Side-chain replacements in a minibinder against a NUDIX domain protein

A tryptophan in a loop, with a phenylalanine next to it, marks the binding site on the target, a NUDIX domain-containing protein from Bacillales. The site also offers other aromatic rings and a mix of acidic and basic side chains. The binder is a helical miniprotein of 63 residues. All structures and binding outcomes described here come from computation, and none has been measured.

Target sequence: MMKKLSAGLVLTAGEKFLGCHSTGNWFYDLPKGEVGPDEDPKETCIREAKEETDLDLSEHDLIDIGVFDYNPKKNLHLFLAKVEEFPPVDAMSCSSCFIHPYSKKETMEVDGYNYISFSEKEKFLTKNMAKVLDKVEQIVINKKSGD

Starting binder sequence: QTKEDVVREHLDLFAEVMALMAEEDAERFIEEIERIVEEAKTLDELRERLFTRYDNFKRLLER

Predicted structure:
């Protein structure tokens, strides 16, 4: 089976990145989701960031940092948003929901936010995502060094 | 019907998501399942929590 593609956001000020707590799970995730039928990956990244964090990145200078293997069924196309100051997490909210399999109620995909250190990422992420972010961290470091 | 019977009903679902996980994540998933089995006070609660645990992890991996 061909792998599906999701697109996601790495929002960073250098040492930390934005994580979204996955409702019902112990782990955080990047703002991300599957690329829609009439979207390119950058459009998906902007839409998912808006849906999962309420951040509007449509006028930000997003850096395409490539496609990564995420798991046996999925690749991730990631975009980097570099900021000097992090937006406050208390201004973030999620408007993307799923139907809880038992209560049948609309439940938010994201129920919390944290700025996670690249050096501590394994405490907060699944191993699948941590491996992706190992590679992302190197890219972030290299872009700063290239100054 | 026993707790063991209920767990057995979910094994194919667990195998599906564990096939997408790194080994360390799969080990943690199993530990969570074991905790759910210990904590559940009724078979209905057990079914709900087992399926919910599976579904929450599947959604993350498929997003």
């Amino acid at each position: 089976m061909m792998k599906k593609l999701s697109a996601g956001l790495v929002l960073t000020a250098g040492e930390k990145f934005l994580g979204c707590h996955s409702t019902g799970n112990w782990f955080y995730d990047l703002p991300k989701g599957e690329v829609g039928p009439d979207e390119d990956p950058k459009e998906t990244c902007i839409r998912e960031a808006k849906e999962e964090t309420d951040l509007d990145l449509s006028e930000h200078d997003l850096i395409d940092i490539g496609v990564f293997d995420y798991n046996p069924k999925k690749n991730l196309h990631l975009f980097l948003a570099k900021v000097e100051e992090f937006p406050p997490v208390d201004a973030m909210s999620c408007s993307s929901c799923f139907i809880h399999p038992y209560s049948k109620k609309e439940t938010m995909e994201v129920d919390g936010y944290n700025y996670i250190s690249f050096s501590e990422k394994e405490k907060f992420l699944t191993k699948n995502m941590a491996k992706v972010l190992d590679k992302v961290e190197q890219i972030v470091i290299n872009k700063k060094s290239g100054d | 019907q026993t707790k063991e019977d209920v767990v057995r009903e979910h094994l194919d679902l667990f195998a599906e998501v564990m096939a997408l996980m790194a080994e360390e994540d799969a080990e943690r998933f199993i530990e969570e399942i074991e905790r759910i089995v210990e904590e559940a006070k009724t078979l209905d609660e057990l079914r709900e929590r087992l399926f919910t645990r599976y579904d929450n992890f599947k959604r993350l991996l498929e997003r």

Each mutant is made from the best design so far, called the template, and compared with it. Replacements are always in the binder.

The complex formed with the Phe57Trp mutant is predicted to be far tighter than with the starting design. In helix 3, the binder's Phe57 rests against target Phe27 alone, whereas tryptophan also reaches target Trp26 and Thr126. Binder Glu32 gains a hydrogen bond to that same Trp26, and binder Asn56 shifts from target Gly24 toward Asn25. The broader ring probably covers this aromatic patch more fully. This mutant becomes the template.

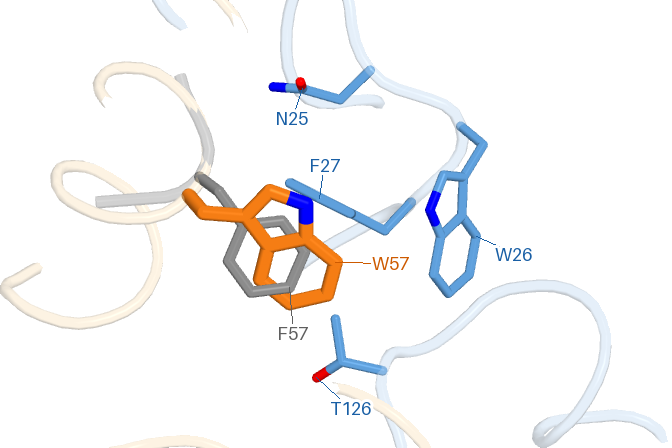
Phe57Trp near target Trp26, Phe27 and Thr126, with the old side chain in gray, the new one in orange and target residues in blue. Dashes in these pictures mark polar contacts in a single prediction; the discussion ignores those that don't recur across predictions.

Bearing Arg53Met, the binder is expected to hold the target with about the same strength. This helix 3 arginine donates a hydrogen bond to target Asn25, while methionine finds no lasting partner, and binder Trp57 loses touch with target Trp26. Neither contact appears essential, and the template stays as it is.

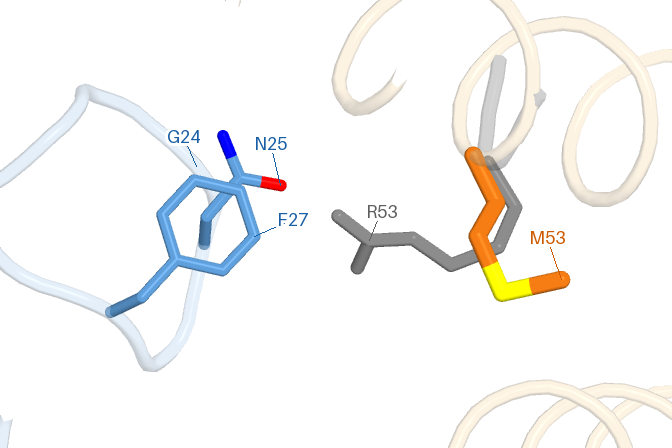
Arg53Met, with target Gly24, Asn25 and Phe27.

Predicted affinity after Glu48Ile is essentially unchanged. Both side chains lie against target Tyr102 from helix 3. Glutamate can meet a ring with the carbon part of its side chain, which may be why a fully nonpolar residue adds nothing.

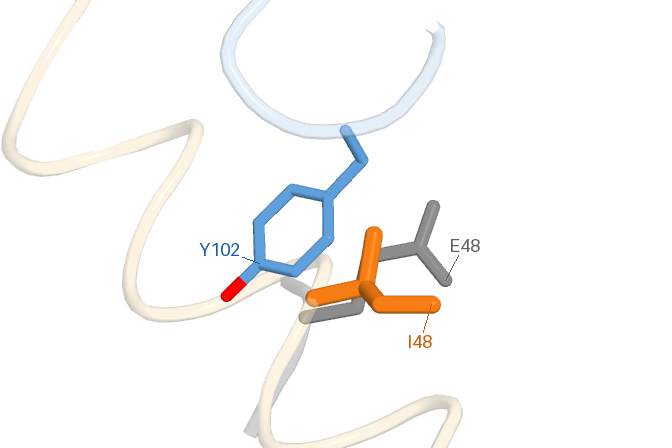
Glu48Ile beside target Tyr102.

With Asn56Tyr, the modelled complex is about as tight as the template's. The helix 3 asparagine touches and hydrogen bonds to target Asn25. Tyrosine spreads across target Gly24, Asn25, Phe98 and His100, forming a hydrogen bond with the histidine. Meanwhile, the salt bridge to target Glu109 passes from binder Arg59 to Arg63, and contacts with target Trp26 and Asn128 are lost. The gains and losses may cancel.

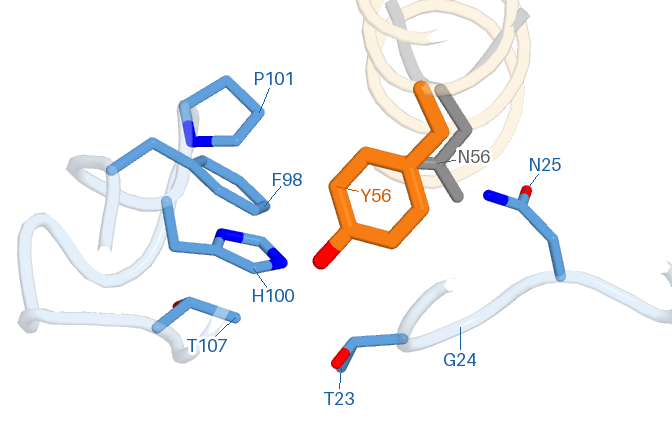
Asn56Tyr among target Gly24, Asn25, Phe98 and His100.

Carrying Arg63Tyr, the binder is predicted to bind less strongly. The arginine at the binder's C-terminus forms salt bridges with target Asp29 and Glu52 and hydrogen bonds with target Lys32, despite that lysine's like charge. Tyrosine keeps only a backbone hydrogen bond to target Ser6, and the bridge from binder Arg59 to target Glu109 also goes. New backbone bonds from binder Leu60 to target Lys32 and Tyr70 do not make up the difference. This acidic spot seems to need a positive charge, and the arginine stays.

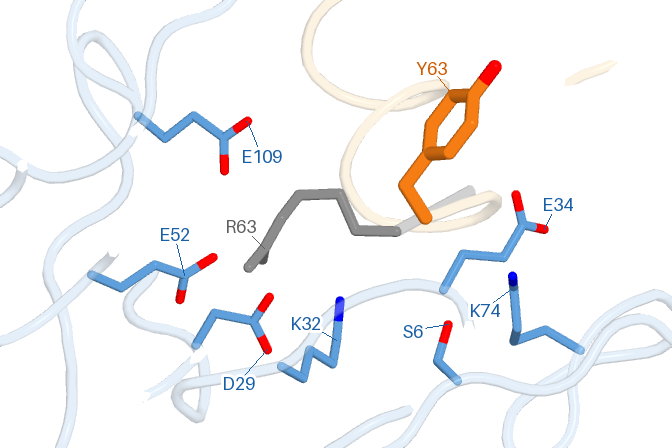
Arg63Tyr, with target Ser6, Asp29, Lys32 and Glu52.

Computed affinity falls after Leu20Glu. In helix 1, leucine sits against target Pro72 and Lys73. Glutamate gains a salt bridge to the lysine but leaves the proline, and hydrogen bonds from binder Ala22 and Asp25 to target Asn128, and from binder Glu32 to target Trp26, disappear. A salt bridge is probably poor compensation for nonpolar contact here, since charged groups must shed water to pair. The template keeps its leucine.

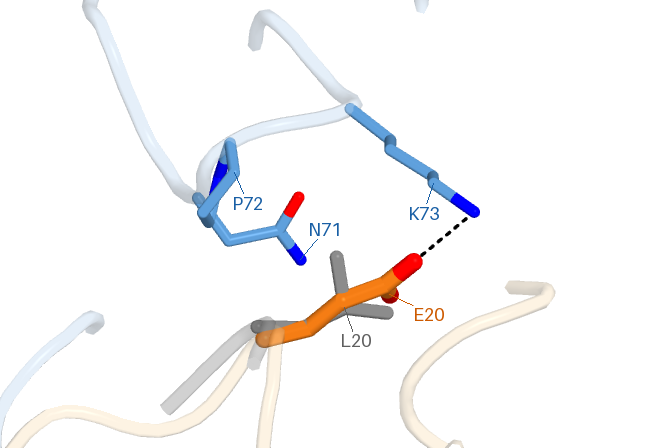
Leu20Glu near target Asn71, Pro72 and Lys73.

The Leu60Trp complex is predicted to be about as stable as the template's. Leucine, late in helix 3, contacts target Phe27 and Asp29. Tryptophan retains both, adds target Tyr70, Thr126 and Asn128, and hydrogen bonds to the aspartate and tyrosine. Other binder residues, however, lose hydrogen bonds to target Asn128 and Trp26. A side chain can touch more of the target without improving the design.

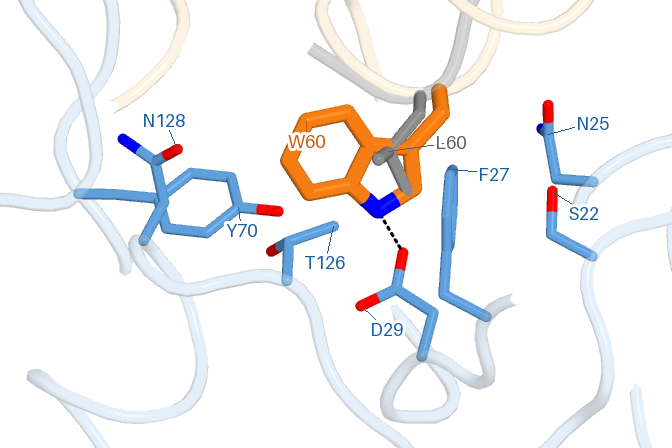
Leu60Trp among target Phe27, Asp29, Tyr70, Thr126 and Asn128.

Bearing Leu60Ser, the binder is expected to bind more strongly. Serine still touches target Phe27 but no longer presses on Asp29. Binder Asn56 returns to target Gly24, while some hydrogen bonds to target Asn128 and Trp26 are lost. Similar shifts accompany Leu60Trp, so they cannot by themselves explain the gain. One possibility is that covering the charged aspartate carries a cost, which leucine pays, tryptophan's hydrogen bonds fail to recover given its extra bulk, and small, polar serine avoids. The template now carries Phe57Trp/Leu60Ser.

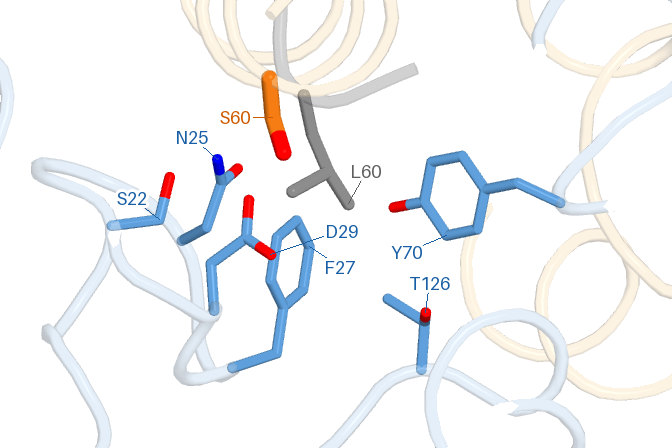
Leu60Ser, with target Phe27, Asp29 and Tyr70.

Modelled affinity after Glu48Leu is level with that of the new template. Leucine leans on target Tyr102 just as glutamate does. Like isoleucine, it makes the position more hydrophobic without finding another partner.

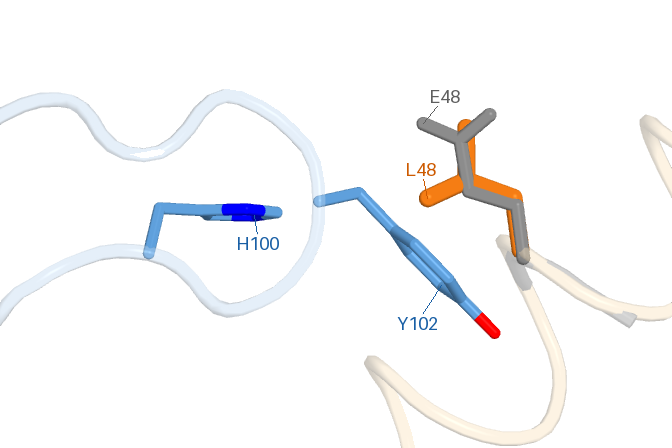
Glu48Leu near target His100 and Tyr102.

The complex with Ala19Gly is computed to be about as tight as the template's. This helix 1 alanine only grazes target Pro72, and so does glycine. The methyl group apparently contributes little at the edge of the interface.

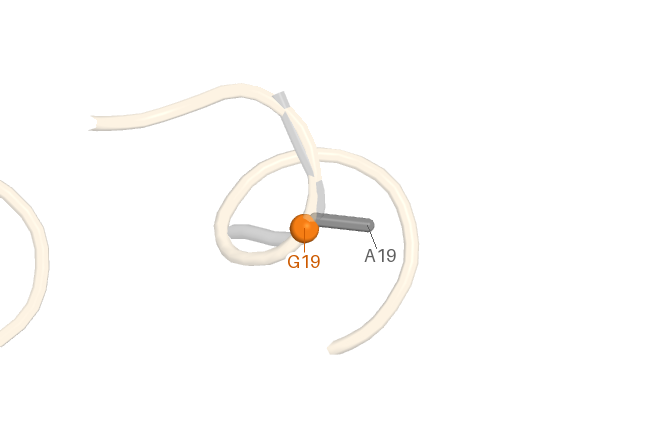
Ala19Gly, with no target residue near enough to be drawn.

With Glu48Arg, the binder's predicted grip is much the same. Arginine lies against target Tyr102, as glutamate does. Since reversing the charge makes no clear difference, electrostatics probably counts for little at this position.

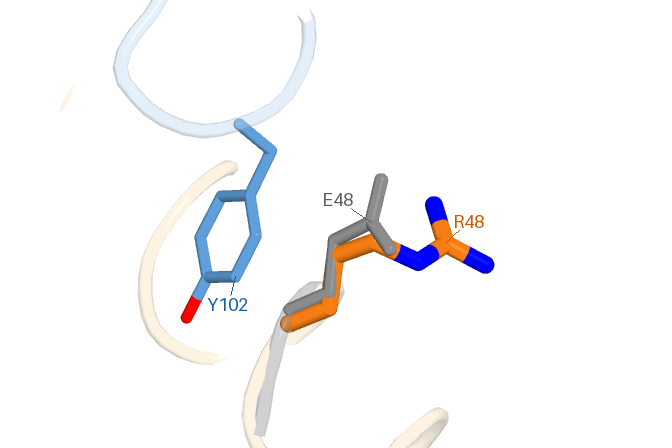
Glu48Arg beside target Tyr102.

Expected affinity after Glu48Val is about the same. The shorter, branched valine preserves glutamate's contact with target Tyr102, suggesting that this ring accepts neighbours of quite different lengths and shapes.

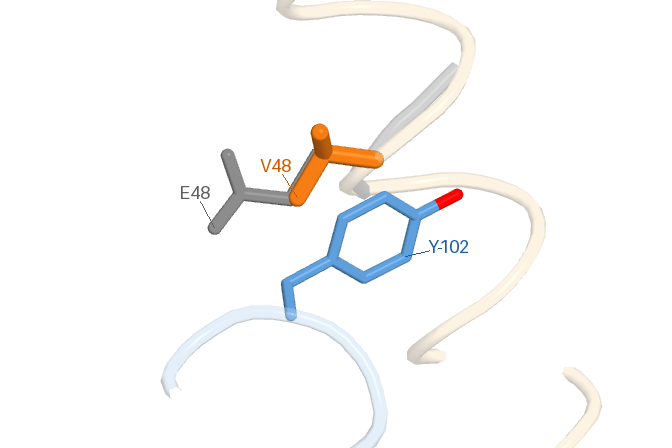
Glu48Val next to target Tyr102.

The Glu62Lys complex is predicted to be neither clearly tighter nor looser. At the end of helix 3, either residue hydrogen bonds to target Lys74 through its own backbone. A main-chain bond need not depend on the side chain, which likely explains why the charge reversal is tolerated.

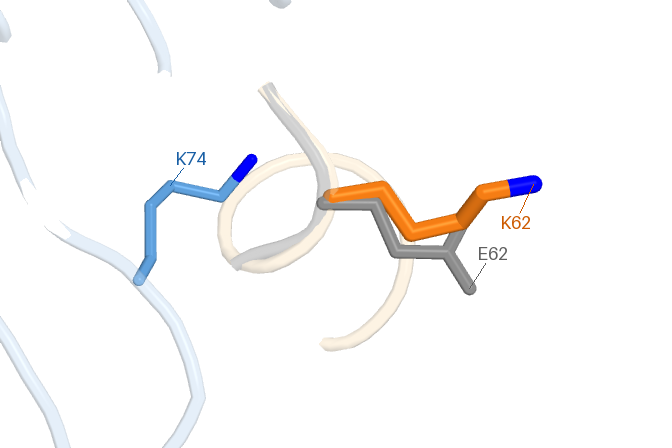
Glu62Lys, with target Lys74.

Bearing Arg53Asn, the binder is modelled to bind about as strongly as the template. In this template, arginine hydrogen bonds to target Asn25 and the backbone of Gly24, while the shorter asparagine holds neither. Hydrogen bonding to target Asn128 moves from binder Leu20 to Ala22 and Asp25. As with methionine, the arginine's bonds seem dispensable.

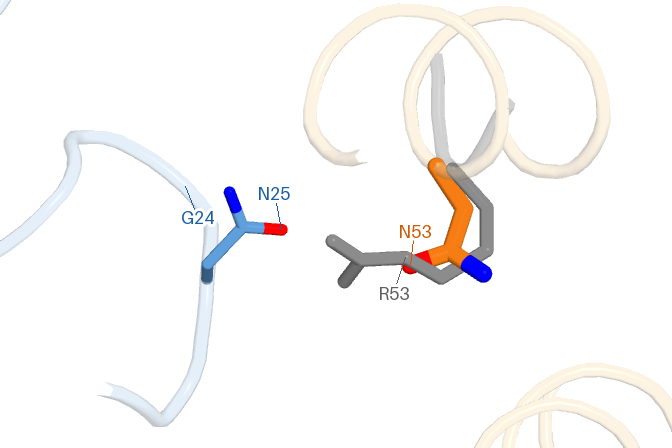
Arg53Asn near target Gly24 and Asn25.

Predicted affinity holds steady after Arg53His. Histidine also gives up the bonds to target Gly24 and Asn25, this time with nothing gained elsewhere. Water may satisfy these loop groups about as well as arginine does.

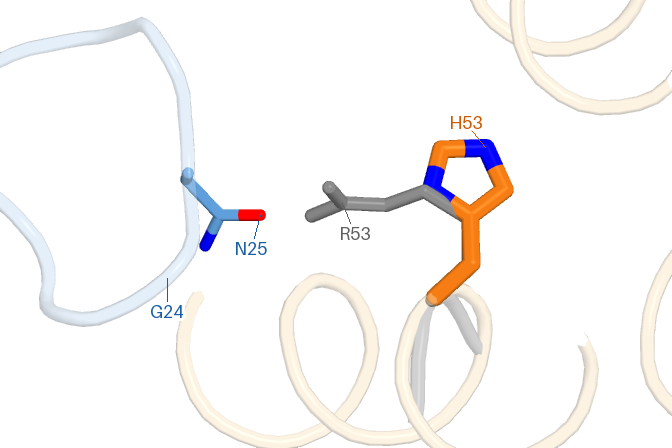
Arg53His, with target Gly24 and Asn25.

The complex formed with Asn56His is expected to be about as tight as the template's. Histidine retains asparagine's contact with target Gly24 and its backbone bond to Asn25, but also touches target Thr23 and moves its side-chain hydrogen bond from the backbone of Gly24 to that of Thr23. Binder Asp55 settles against target Pro101, and target Glu109 trades binder Arg59 for Arg63. This looks like an exchange of comparable interactions.

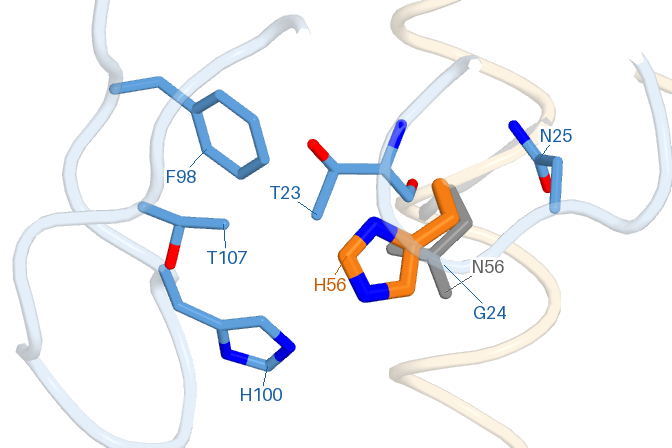
Asn56His near target Thr23, Gly24 and Asn25.

Carrying Asn56Leu, the binder shows no clear change in computed binding strength. Leucine cannot make asparagine's side-chain hydrogen bond to target Gly24, but it still touches that residue, keeps the backbone bond to target Asn25 and reaches target Phe98. Binder Thr52 and Asp55 meet target Pro101, and binder Arg63 pairs with target Glu109, while binder Phe51 leaves target Tyr102. Added packing may offset what is lost.

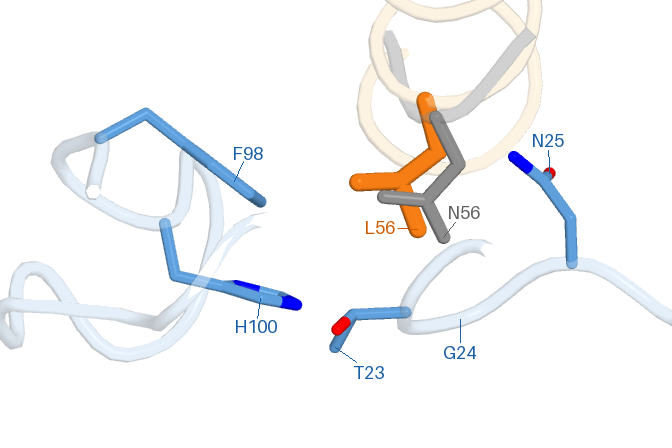
Asn56Leu among target Gly24, Asn25 and Phe98.

Predicted affinity after Asp55Phe is about unchanged. The helix 3 aspartate hardly reaches target Pro101, whereas phenylalanine lies against both that proline and target Phe98. A backbone bond to target Asn128 also passes from binder Leu20 to Ala22. The contacts do not explain why the extra packing brings no benefit.

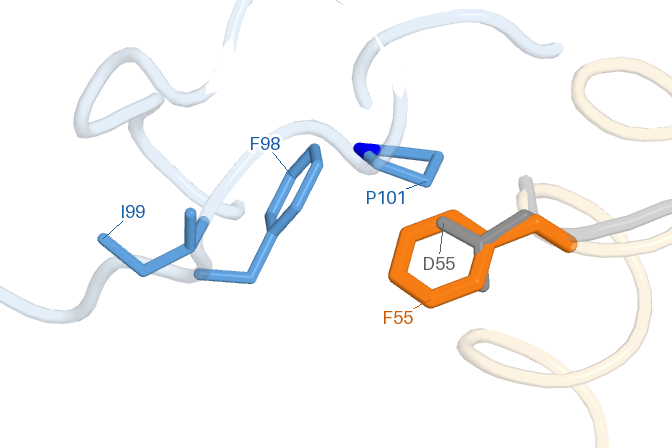
Asp55Phe, with target Phe98, Ile99 and Pro101.

The best design of the series is Phe57Trp/Leu60Ser. It is predicted to bind far more strongly than the starting binder, and its interface is modelled with confidence.

Final binder sequence: QTKEDVVREHLDLFAEVMALMAEEDAERFIEEIERIVEEAKTLDELRERLFTRYDNWKRSLER

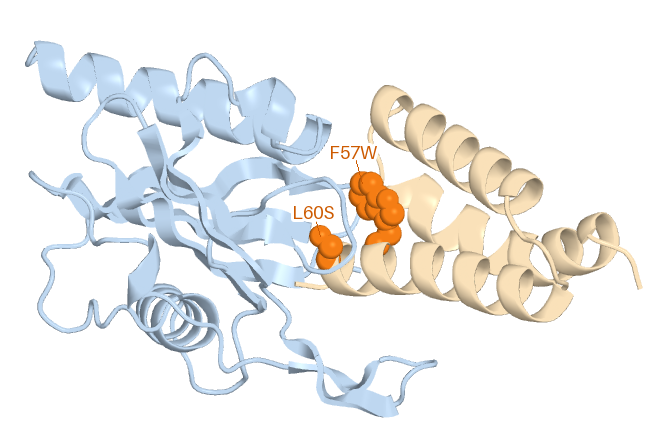
The whole final complex, with the target in pale blue, the binder in pale orange and the Phe57Trp/Leu60Ser side chains as orange spheres.

Against this target, the predictions favor an interface carried mainly by helix 3 and the binder's C-terminus, with support from helix 1. They favor tryptophan at binder position 57, against target Phe27 and Thr126, and a small polar residue, serine, at position 60, where leucine and tryptophan do less well. They also favor keeping arginine at binder position 63 for target Asp29 and Glu52, and nonpolar leucine at position 20 for target Pro72 and Lys73. Binder positions 48, 53 and 56 tolerate varied side chains without predicted gain, and positions 19, 55 and 62 each accept the one replacement tried. The changes to avoid are trading the terminal arginine for a neutral aromatic ring, placing an acid at position 20 and restoring bulk at position 60.